Let me start with the two sequences. The target is a C40 family peptidase from Vibrionaceae, and the sequence we work with may be one domain of it: MISFAKQYLGTRYVWGGITPKGFDCSGFIQYVYKHFDIYIPRTTASYTQLFDKSIPLKKAKVGDLIIFTGTNLKIRKPGHAGIITEVKPGILKFIHSSSSKKHFGVTETSYYQSGYPKRFLTVIQMPNPSKREP
The binder is a minibinder of 93 residues, and this is the design we begin from: DKLEELIEKFDRAKESGDYNINKVFNEAFDVIFEKDEELDEDNEEFDRIYLEFLIFQDEVRYQVGGYYQVNAEEFYEVVKRIEEIIEKVLALQ

Here is the predicted structure of the unmutated complex.
């Protein structure tokens, strides 16, 4: 899963984008998981549907979905997300399509060295995808 | 004039009933980043306006629930706000 997702590093952010021609946040998430037959809702607003699978951040594994608020920190609703790519003591990285000025498109972010801890909502335990592809 | 060009594009969409907010946001991103390339790297006013734009983007996503074709009232409201933001961006020096 992660090696597949990393093929799209640098793909431009496109509002409403769901393909490698350009992705928005949830379009990228959906595209990656769909390749492995995993359903994700189209919009981050609908990610509350996944909250029954929430786990503590310290139990997060590579391939799990990390969910954040949008830009307004006072609104504690899903507004952004990423796929966890690395988990070690003191280290968490995730891949996402960002509309930030600095990284406009698919990028990998180091969680503890970013502003994302303030926006953290939950981690969703995702299915372990098959590594054998047709 | 980039603002006038953008307004004309949005007026054509209003006339044709093509209420696709994806196009509106993506046109806005293009104009904003073209202006950013003209400005100094540390433009605080640009950063504040861009934050305002991102907050509006979040608000719209919650309002429309991921549907890109909206009704006329929703489209006019989005376009009006985008034009106001773009005007602020284009006024920067």
């Amino acid at each position: 899963m992660i090696s597949f997702a990393k093929q799209y590093l640098g793909t431009r952010y496109v509002w409403g984008g769901i393909t490698p021609k350009g992705f928005d946040c949830s379009g990228f998430i959906q595209y990656v998981y769909k390749h492995f037959d995993i359903y994700i809702p189209r919009t981050t607003a609908s990610y509350t549907q996944l909250f029954d699978k929430s786990i503590p951040l310290k139990k997060a594994k590579v391939g799990d979905l990390i969910i954040f608020t949008g830009t307004n920190l006072k609104i504690r609703k899903p507004g952004h997300a990423g796929i966890i790519t690395e988990v070690k003591p003191g280290i968490l990285k995730f891949i996402h399509s960002s509309s930030s000025k600095k990284h406009f498109g698919v990028t990998e972010t180091s969680y503890y060295q970013s502003g994302y801890p303030k926006r953290f909502l939950t981690v969703i335990q995702m299915p372990n995808p098959s590594k054998r592809e047709p | 004039d980039k603002l006038e060009e953008l307004i004309e594009k949005f007026d054509r969409a209003k006339e044709s009933g093509d209420y696709n907010i994806n196009k509106v946001f993506n046109e806005a991103f293009d104009v904003i980043f073209e202006k950013d390339e003209e400005l100094d790297e540390d433009n605080e006013e640009f950063d504040r306006i861009y934050l305002e734009f991102l907050i509006f983007q979040d608000e719209v996503r919650y309002q429309v629930g991921g549907y890109y074709q909206v009704n006329a009232e929703e489209f006019y409201e989005v376009v009006k706000r985008i034009e106001e933001i773009i005007e602020k961006v284009l006024a920067l020096q």

C40 peptidases are cysteine peptidases, many of which cut bacterial cell-wall peptides. Nothing you hear today comes from the bench: no binder here has been made or tested, and every structure and every effect on binding is a computed prediction.

Now the site. The binder lays two helices, its second and third, across a surface built mostly from target loops. At one end sits the target's Trp15, with Tyr13 close by. Binder residues Ile21, Asn22, Phe25, Asn26 and Phe29 on helix 2 reach this patch, joined by Gln57 and Arg61 from helix 3 and Tyr68 from the loop after it. Next to it, binder Asp30 pairs with target Arg12. At the other end are target Lys101 and Phe104. Binder Phe33 covers both, while Asp36, Phe46, Asp47 and Tyr50 gather around the lysine. Along helix 3, Leu51, Leu54, Ile55 and Asp58 run past target Thr71, and Tyr62 reaches Lys77 and Pro78.

We take the edits one variant at a time, each compared with the best design so far, which I'll call the template.

The first variant carries two edits on helix 2, F25E/F33Y. Predicted annotation for F25E/F33Y: affinity-reducing, by a wide margin. In the template, Phe25 lies against target Trp15, and Phe33 covers target Lys101 and Phe104. The model doesn't settle on a placement for this variant, so there are no new contacts to read. A charged glutamate is probably a poor match for the face of a tryptophan, but with two edits together we can't say which one does the damage. The template stays.

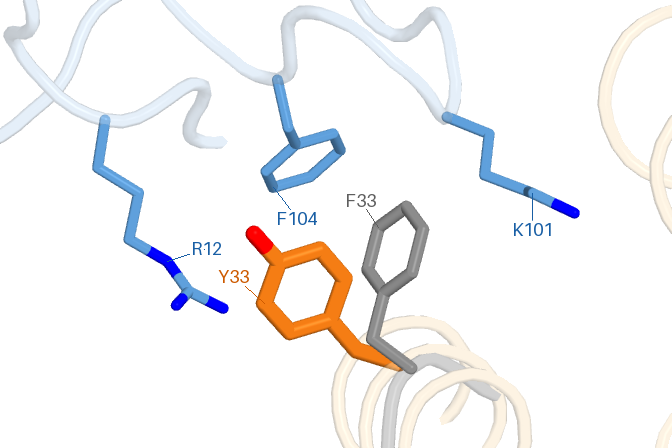
F33Y laid onto the earlier design's pose, with the old side chain in gray, the new one in orange and target residues Arg12, Lys101 and Phe104 in blue. Here and below, any dashes link polar atoms that lie close in one sampled model; the text goes by what most predictions agree on, which may be fewer bonds.

Next, on helix 3, D47W. Variant D47W is annotated, again by prediction, as strongly affinity-lowering. Asp47 forms a salt bridge with target Lys101 in the template. The variant has no reliable modelled placement, so what tryptophan does there is unknown. The likely problem is that an acid facing a lysine gives way to a bulky side chain with no charge to offer. We keep the template.

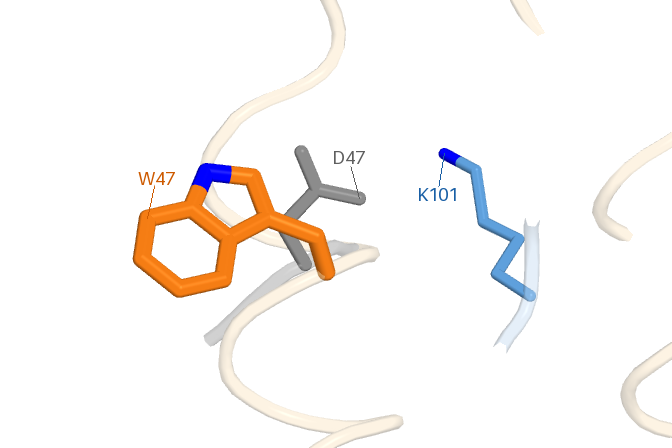
D47W laid onto the earlier design's pose, beside target Lys101.

Back to helix 2, with N26S. The sequence containing N26S is predicted to bind the target much more loosely. The side chain of Asn26 hydrogen-bonds to the backbone of target Trp15 and also rests against that residue. Serine is polar too, but shorter, and it may not manage both jobs. That's an inference, since the variant's pose is too uncertain to show its contacts. The template is unchanged.

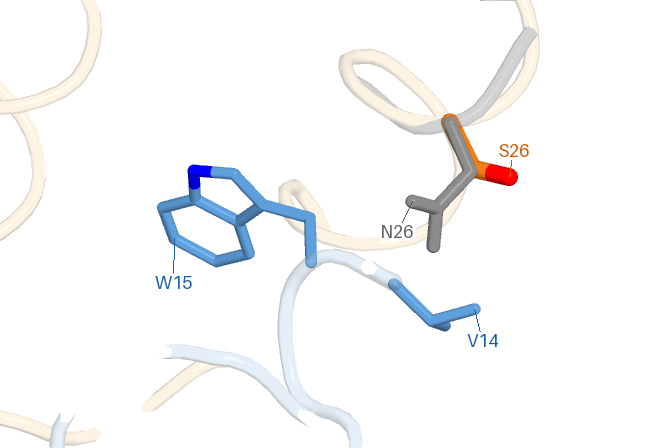
N26S laid onto the earlier design's pose, near target Val14 and Trp15.

Further along helix 2, D36Y. Predicted annotation for D36Y: affinity-enhancing. Asp36 makes a salt bridge with target Lys101; Tyr36 gives that up and lies against the same lysine instead. Elsewhere, binder Arg61 gains contact with target Asp24, and binder Asp58 loses its packing on target Gly70. A plausible reading is that the lysine, which still has binder Asp47 as an acidic partner, has more use for a broad aromatic neighbor than for a second acid. D36Y goes into the template.

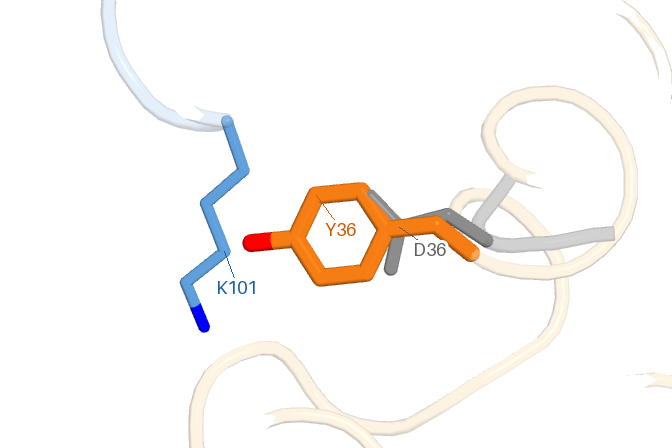
D36Y beside target Lys101.

Now the far end of helix 3, with Y62E. Variant Y62E is annotated as affinity-lowering, on the model's estimate. Tyr62 covers target Ala45, Lys77 and Pro78, and its side chain hydrogen-bonds to the backbone of Pro78. Glu62 keeps only Lys77, through a salt bridge. Asp58 regains target Gly70, while Leu51 loses target Thr71 and Arg61 loses target Asp24. One new charge pair probably doesn't repay the lost aromatic surface and hydrogen bond. The edit is dropped.

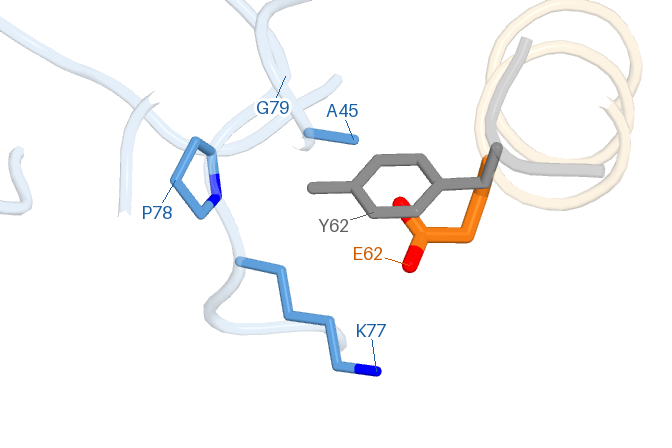
Y62E near target Ala45, Lys77, Pro78 and Gly79.

Midway along helix 3 we try L51D. The sequence containing L51D is predicted to bind the target more tightly. Leu51 packs against target Thr71; Asp51 hardly makes contact with it, and binder Asp58 loses a hydrogen bond to the same threonine. So the visible contacts shrink while the prediction improves, and they don't explain the gain. At most, we can infer that a polar side chain is tolerated beside a polar threonine. L51D joins D36Y in the template.

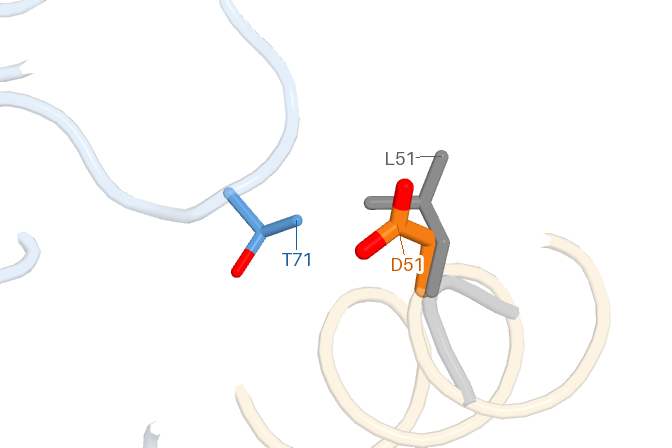
L51D beside target Thr71.

Here's one that doesn't face the target: V24A, on helix 2. Predicted annotation for V24A: affinity-reducing. Neither Val24 nor Ala24 has a steady contact with the target. The one recorded change is a gain, binder Asn26 now touching target Val14, and that doesn't account for the loss. The smaller side chain may pack less well within the binder itself, but these contacts can't show it. Valine stays in the template.

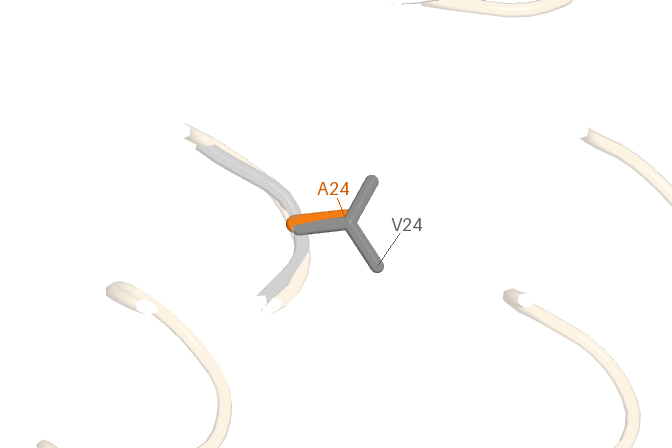
V24A on helix 2, with no target residue close enough to be drawn.

On helix 3, facing the tryptophan, comes Q57F. Variant Q57F is annotated as affinity-lowering, as a prediction. Gln57 hydrogen-bonds to target Trp15 and packs on it. Phe57 loses that hydrogen bond but packs on both Trp15 and Tyr13. Around it, binder Asn22 and Arg61 gain hydrogen bonds to the backbones of target Trp15 and Gly79, and Asp58 gains one to Thr71. Against that, binder Phe29 loses both Tyr13 and Trp15, and Ile55 loses Thr71. Perhaps the new ring only takes over ground that Phe29 already held. Gln57 is retained.

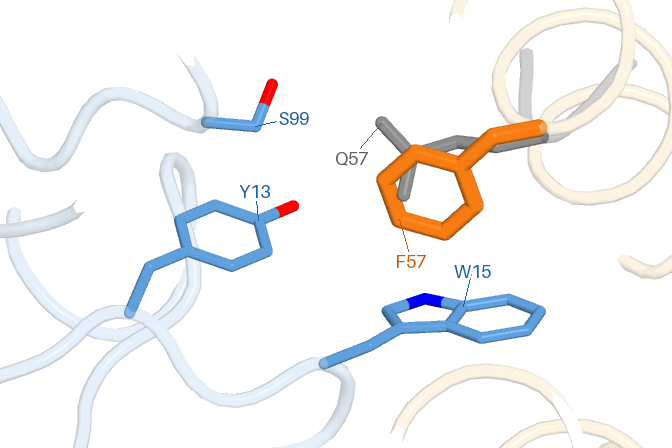
Q57F near target Tyr13, Trp15 and Ser99.

Position 33 again, this time on its own: F33D. The sequence containing F33D is predicted to bind the target far more loosely. Phe33 packs on target Lys101 and Phe104. You might expect an acid to pair with that lysine, but the model gives no dependable placement for the variant. The simplest inference is that a charged side chain is a poor substitute for a ring beside Phe104. The template holds.

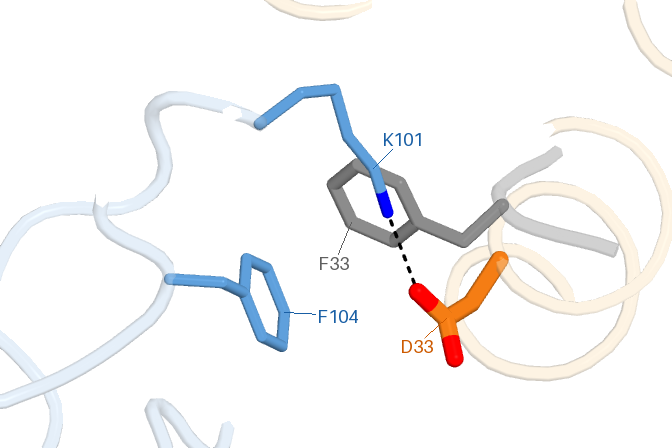
F33D near target Lys101 and Phe104.

Two aromatics change together in F29I/F46Y, one on each helix. Predicted annotation for F29I/F46Y: affinity-reducing, and heavily so. In the template, Phe29 reaches target Tyr13, Trp15 and Phe104, and Phe46 lies against target Lys101. This variant's pose can't be trusted either, so its contacts are unknown. Isoleucine lacks the ring that Phe29 offers to three aromatic residues, which may matter, but the edits aren't separated and neither takes the blame. The template is as before.

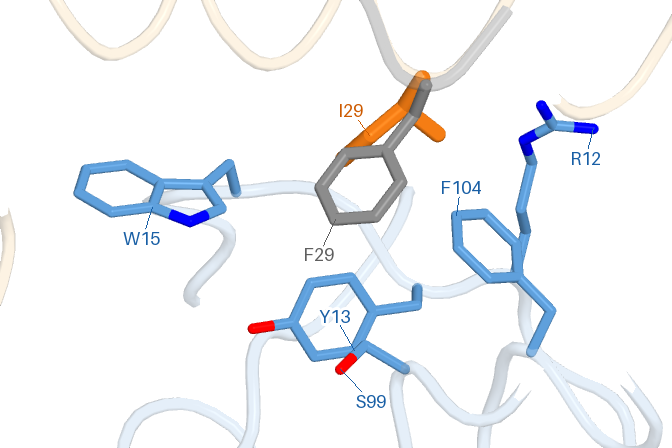
F29I near target Arg12, Tyr13, Trp15, Ser99 and Phe104.

Position 25 returns as a single edit, F25M. Variant F25M is annotated as affinity-enhancing, again on computed evidence. Met25 stays packed on target Trp15, just as Phe25 is. Asn22 gains a hydrogen bond to that tryptophan, and binder Tyr67 reaches target Thr43. In exchange, Ile21 and Phe29 lose their packing on Trp15, and Gln57 loses its hydrogen bond there. That tally is mixed and doesn't settle the matter, though it does suggest that a nonpolar side chain here needn't be aromatic. F25M enters the template.

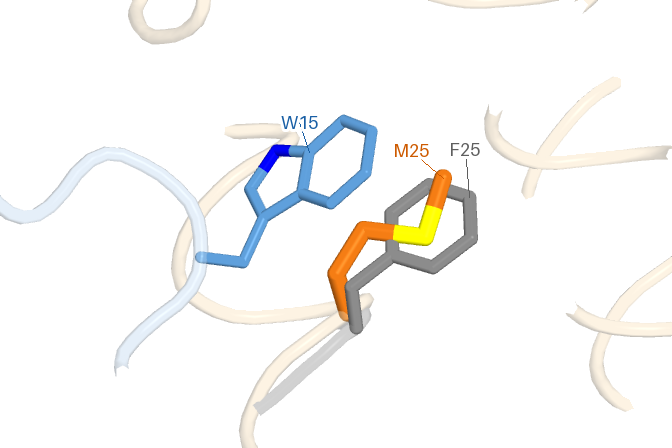
F25M beside target Trp15.

Next, a pair that trims side chains on both helices, N22A/R61G. The sequence containing N22A/R61G is predicted to bind the target more tightly. Asn22 hydrogen-bonds to target Trp15 and packs on it; Ala22 keeps the packing alone. Arg61, which by now only packs on Trp15, becomes a glycine that scarcely meets it. Ile21 and Tyr68 gain packing on Trp15, and Tyr62 gains Pro78, while Tyr67 lets go of Trp15, Gly16 and Arg42. Smaller side chains may let neighbors settle closer to the tryptophan, but we can't divide the credit between the two edits. Both are carried forward.

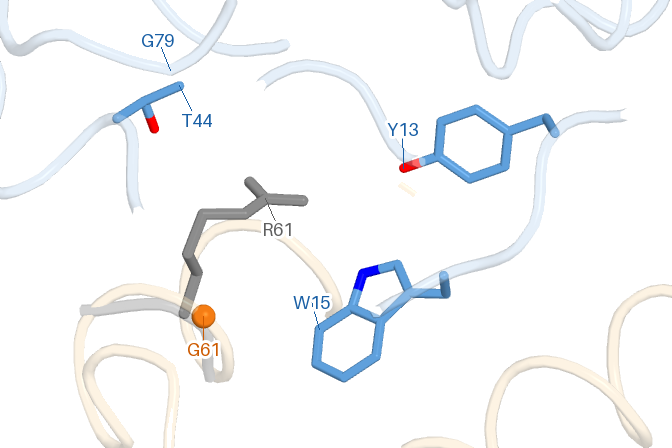
R61G near target Tyr13, Trp15, Thr44 and Gly79.

Now A22N/F33I, which puts asparagine back at 22 and isoleucine at 33. Predicted annotation for A22N/F33I: affinity-reducing, by a large margin. This time the pose is readable. Asn22 still packs on target Trp15, and Ile33 still packs on Lys101 and Phe104. The losses lie nearby: Tyr36's hydrogen bond to Lys101 and Tyr62's packing on Pro78. Those look modest for so large a drop. Losing the ring beside Phe104 may contribute, but the edits came together, so that stays a guess. Neither is kept.

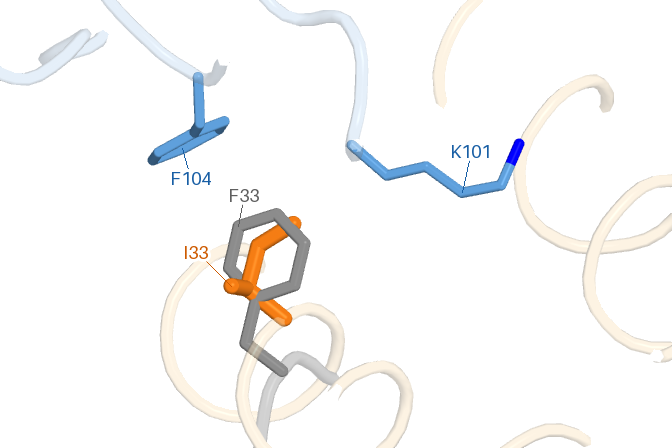
F33I near target Lys101 and Phe104.

On helix 3, Y50L. Variant Y50L is annotated as affinity-lowering, by prediction. Tyr50's side chain hydrogen-bonds to the backbone of target Ser99 and packs on Lys101. Leu50 keeps the packing but can't make the hydrogen bond. Phe29 picks up contact with Ser99, while Tyr36 loses its hydrogen bond to Lys101 and Phe46 its packing there. The missing hydroxyl is the likeliest cause. Tyr50 remains.

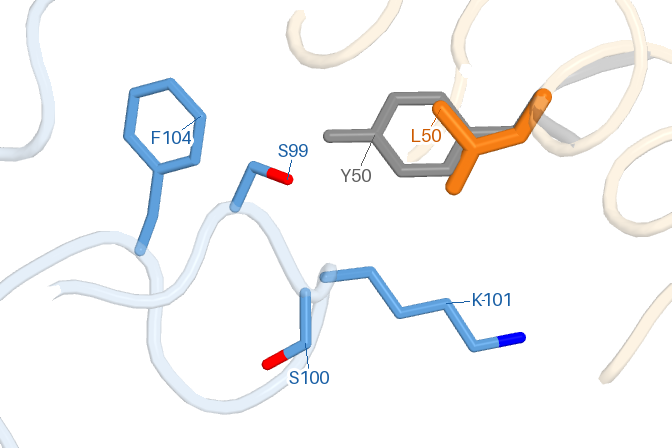
Y50L near target Ser99, Ser100, Lys101 and Phe104.

Position 51 once more, now D51N. The sequence containing D51N is predicted to bind the target with about the same tightness. In the current template Asp51 does pack on target Thr71; Asn51 only grazes it, and Tyr36 loses its hydrogen bond to Lys101. The two side chains are close in size and both polar, so the negative charge itself probably matters little here. The template keeps aspartate.

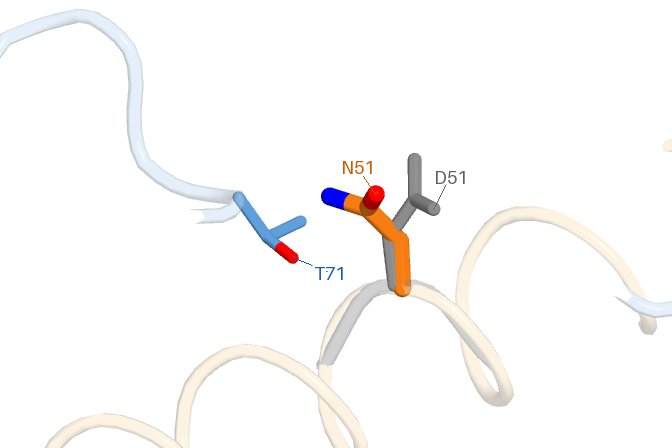
D51N beside target Thr71.

In the loop after helix 3, Y68H. Predicted annotation for Y68H: affinity-neutral, or very nearly. Tyr68 packs on target Trp15 and Gly16 and hydrogen-bonds to Arg42. His68 keeps the packing and loses the hydrogen bond. Histidine is also a flat aromatic, which may be enough to hold this spot. Tyrosine stays in the template.

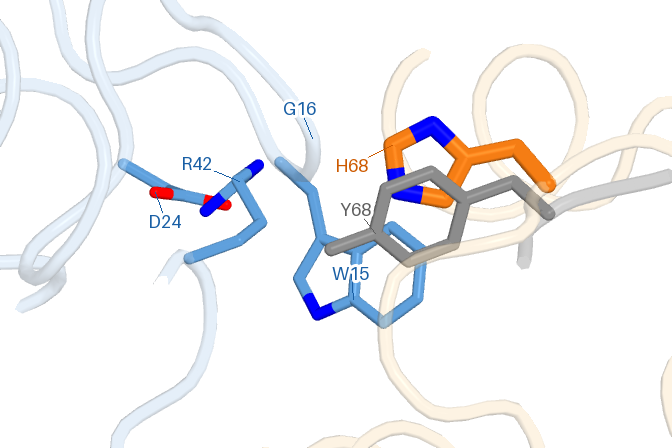
Y68H near target Trp15, Gly16, Asp24 and Arg42.

And in the loop between helices 2 and 3, E41Q. Variant E41Q is annotated as affinity-preserving, as far as the model can tell. Glu41 makes only marginal contact with target Lys101, and Gln41 has no steady contact at all. Tyr36 again loses its hydrogen bond to that lysine. A charge sitting at the edge of the interface probably contributes little. The template is left as it stands.

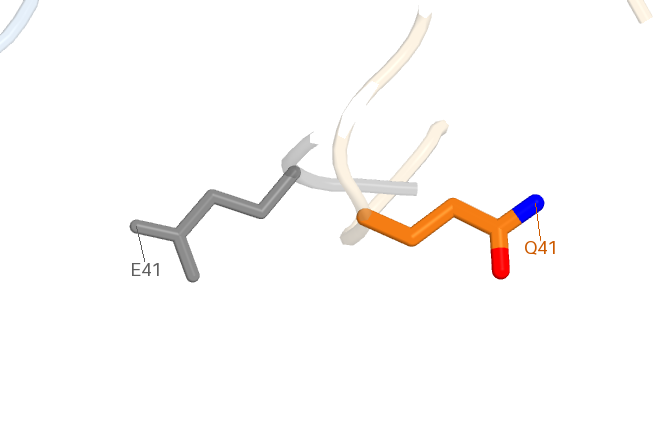
E41Q in the loop between the helices, with no target residue close enough to be drawn.

That completes the series. The best design overall is the template carrying D36Y, L51D, F25M, N22A and R61G, and it is predicted to bind far more tightly than the starting design: DKLEELIEKFDRAKESGDYNIAKVMNEAFDVIFEKYEELDEDNEEFDRIYDEFLIFQDEVGYQVGGYYQVNAEEFYEVVKRIEEIIEKVLALQ

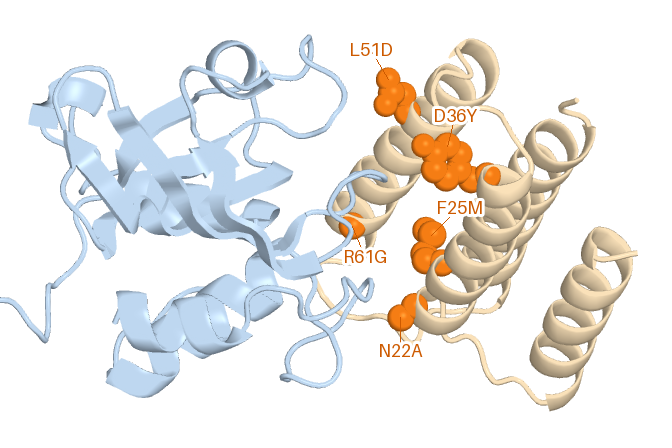
The whole final complex, with the target in pale blue, the binder in pale orange and the side chains that differ from the start as orange spheres.

So what does this target want from a binder, as far as the predictions go?

Around target Trp15, they favor nonpolar packing at position 25, where methionine does better than phenylalanine, and an asparagine at 26 that holds the tryptophan's backbone. Glutamine is preferred to phenylalanine at 57. Small residues at 22 and 61 are favored as a pair, with their separate shares unknown. At 68, tyrosine and histidine come out alike.

Around target Lys101 and Phe104, keep phenylalanine at 33. Aspartate alone is predicted to be very costly there, and tyrosine and isoleucine each appear in variants that fall badly, though always beside a second edit. Keep an acid at 47 for the lysine, a tyrosine at 36 lying against it, and a tyrosine at 50 for the backbone of Ser99. Don't lean too hard on Tyr36's hydrogen bond to the lysine: it disappears in two variants whose predicted affinity hardly moves. Phe29 and Phe46 are best left alone, since changing both is predicted to be very harmful, but we don't know which matters more.

Near target Thr71, a polar residue at 51 is favored over leucine, with or without a charge. By Lys77 and Pro78, tyrosine at 62 is worth more than a salt bridge. Asp30, facing target Arg12, is never tested, so its value remains open.

What should you avoid? Giving up aromatic surface for a lone charge at 33 or 62, shortening Asn26, and assuming that more contacts mean tighter binding. L51D gains with fewer contacts, and V24A loses without touching the target at all. In both cases the interface alone doesn't tell us why.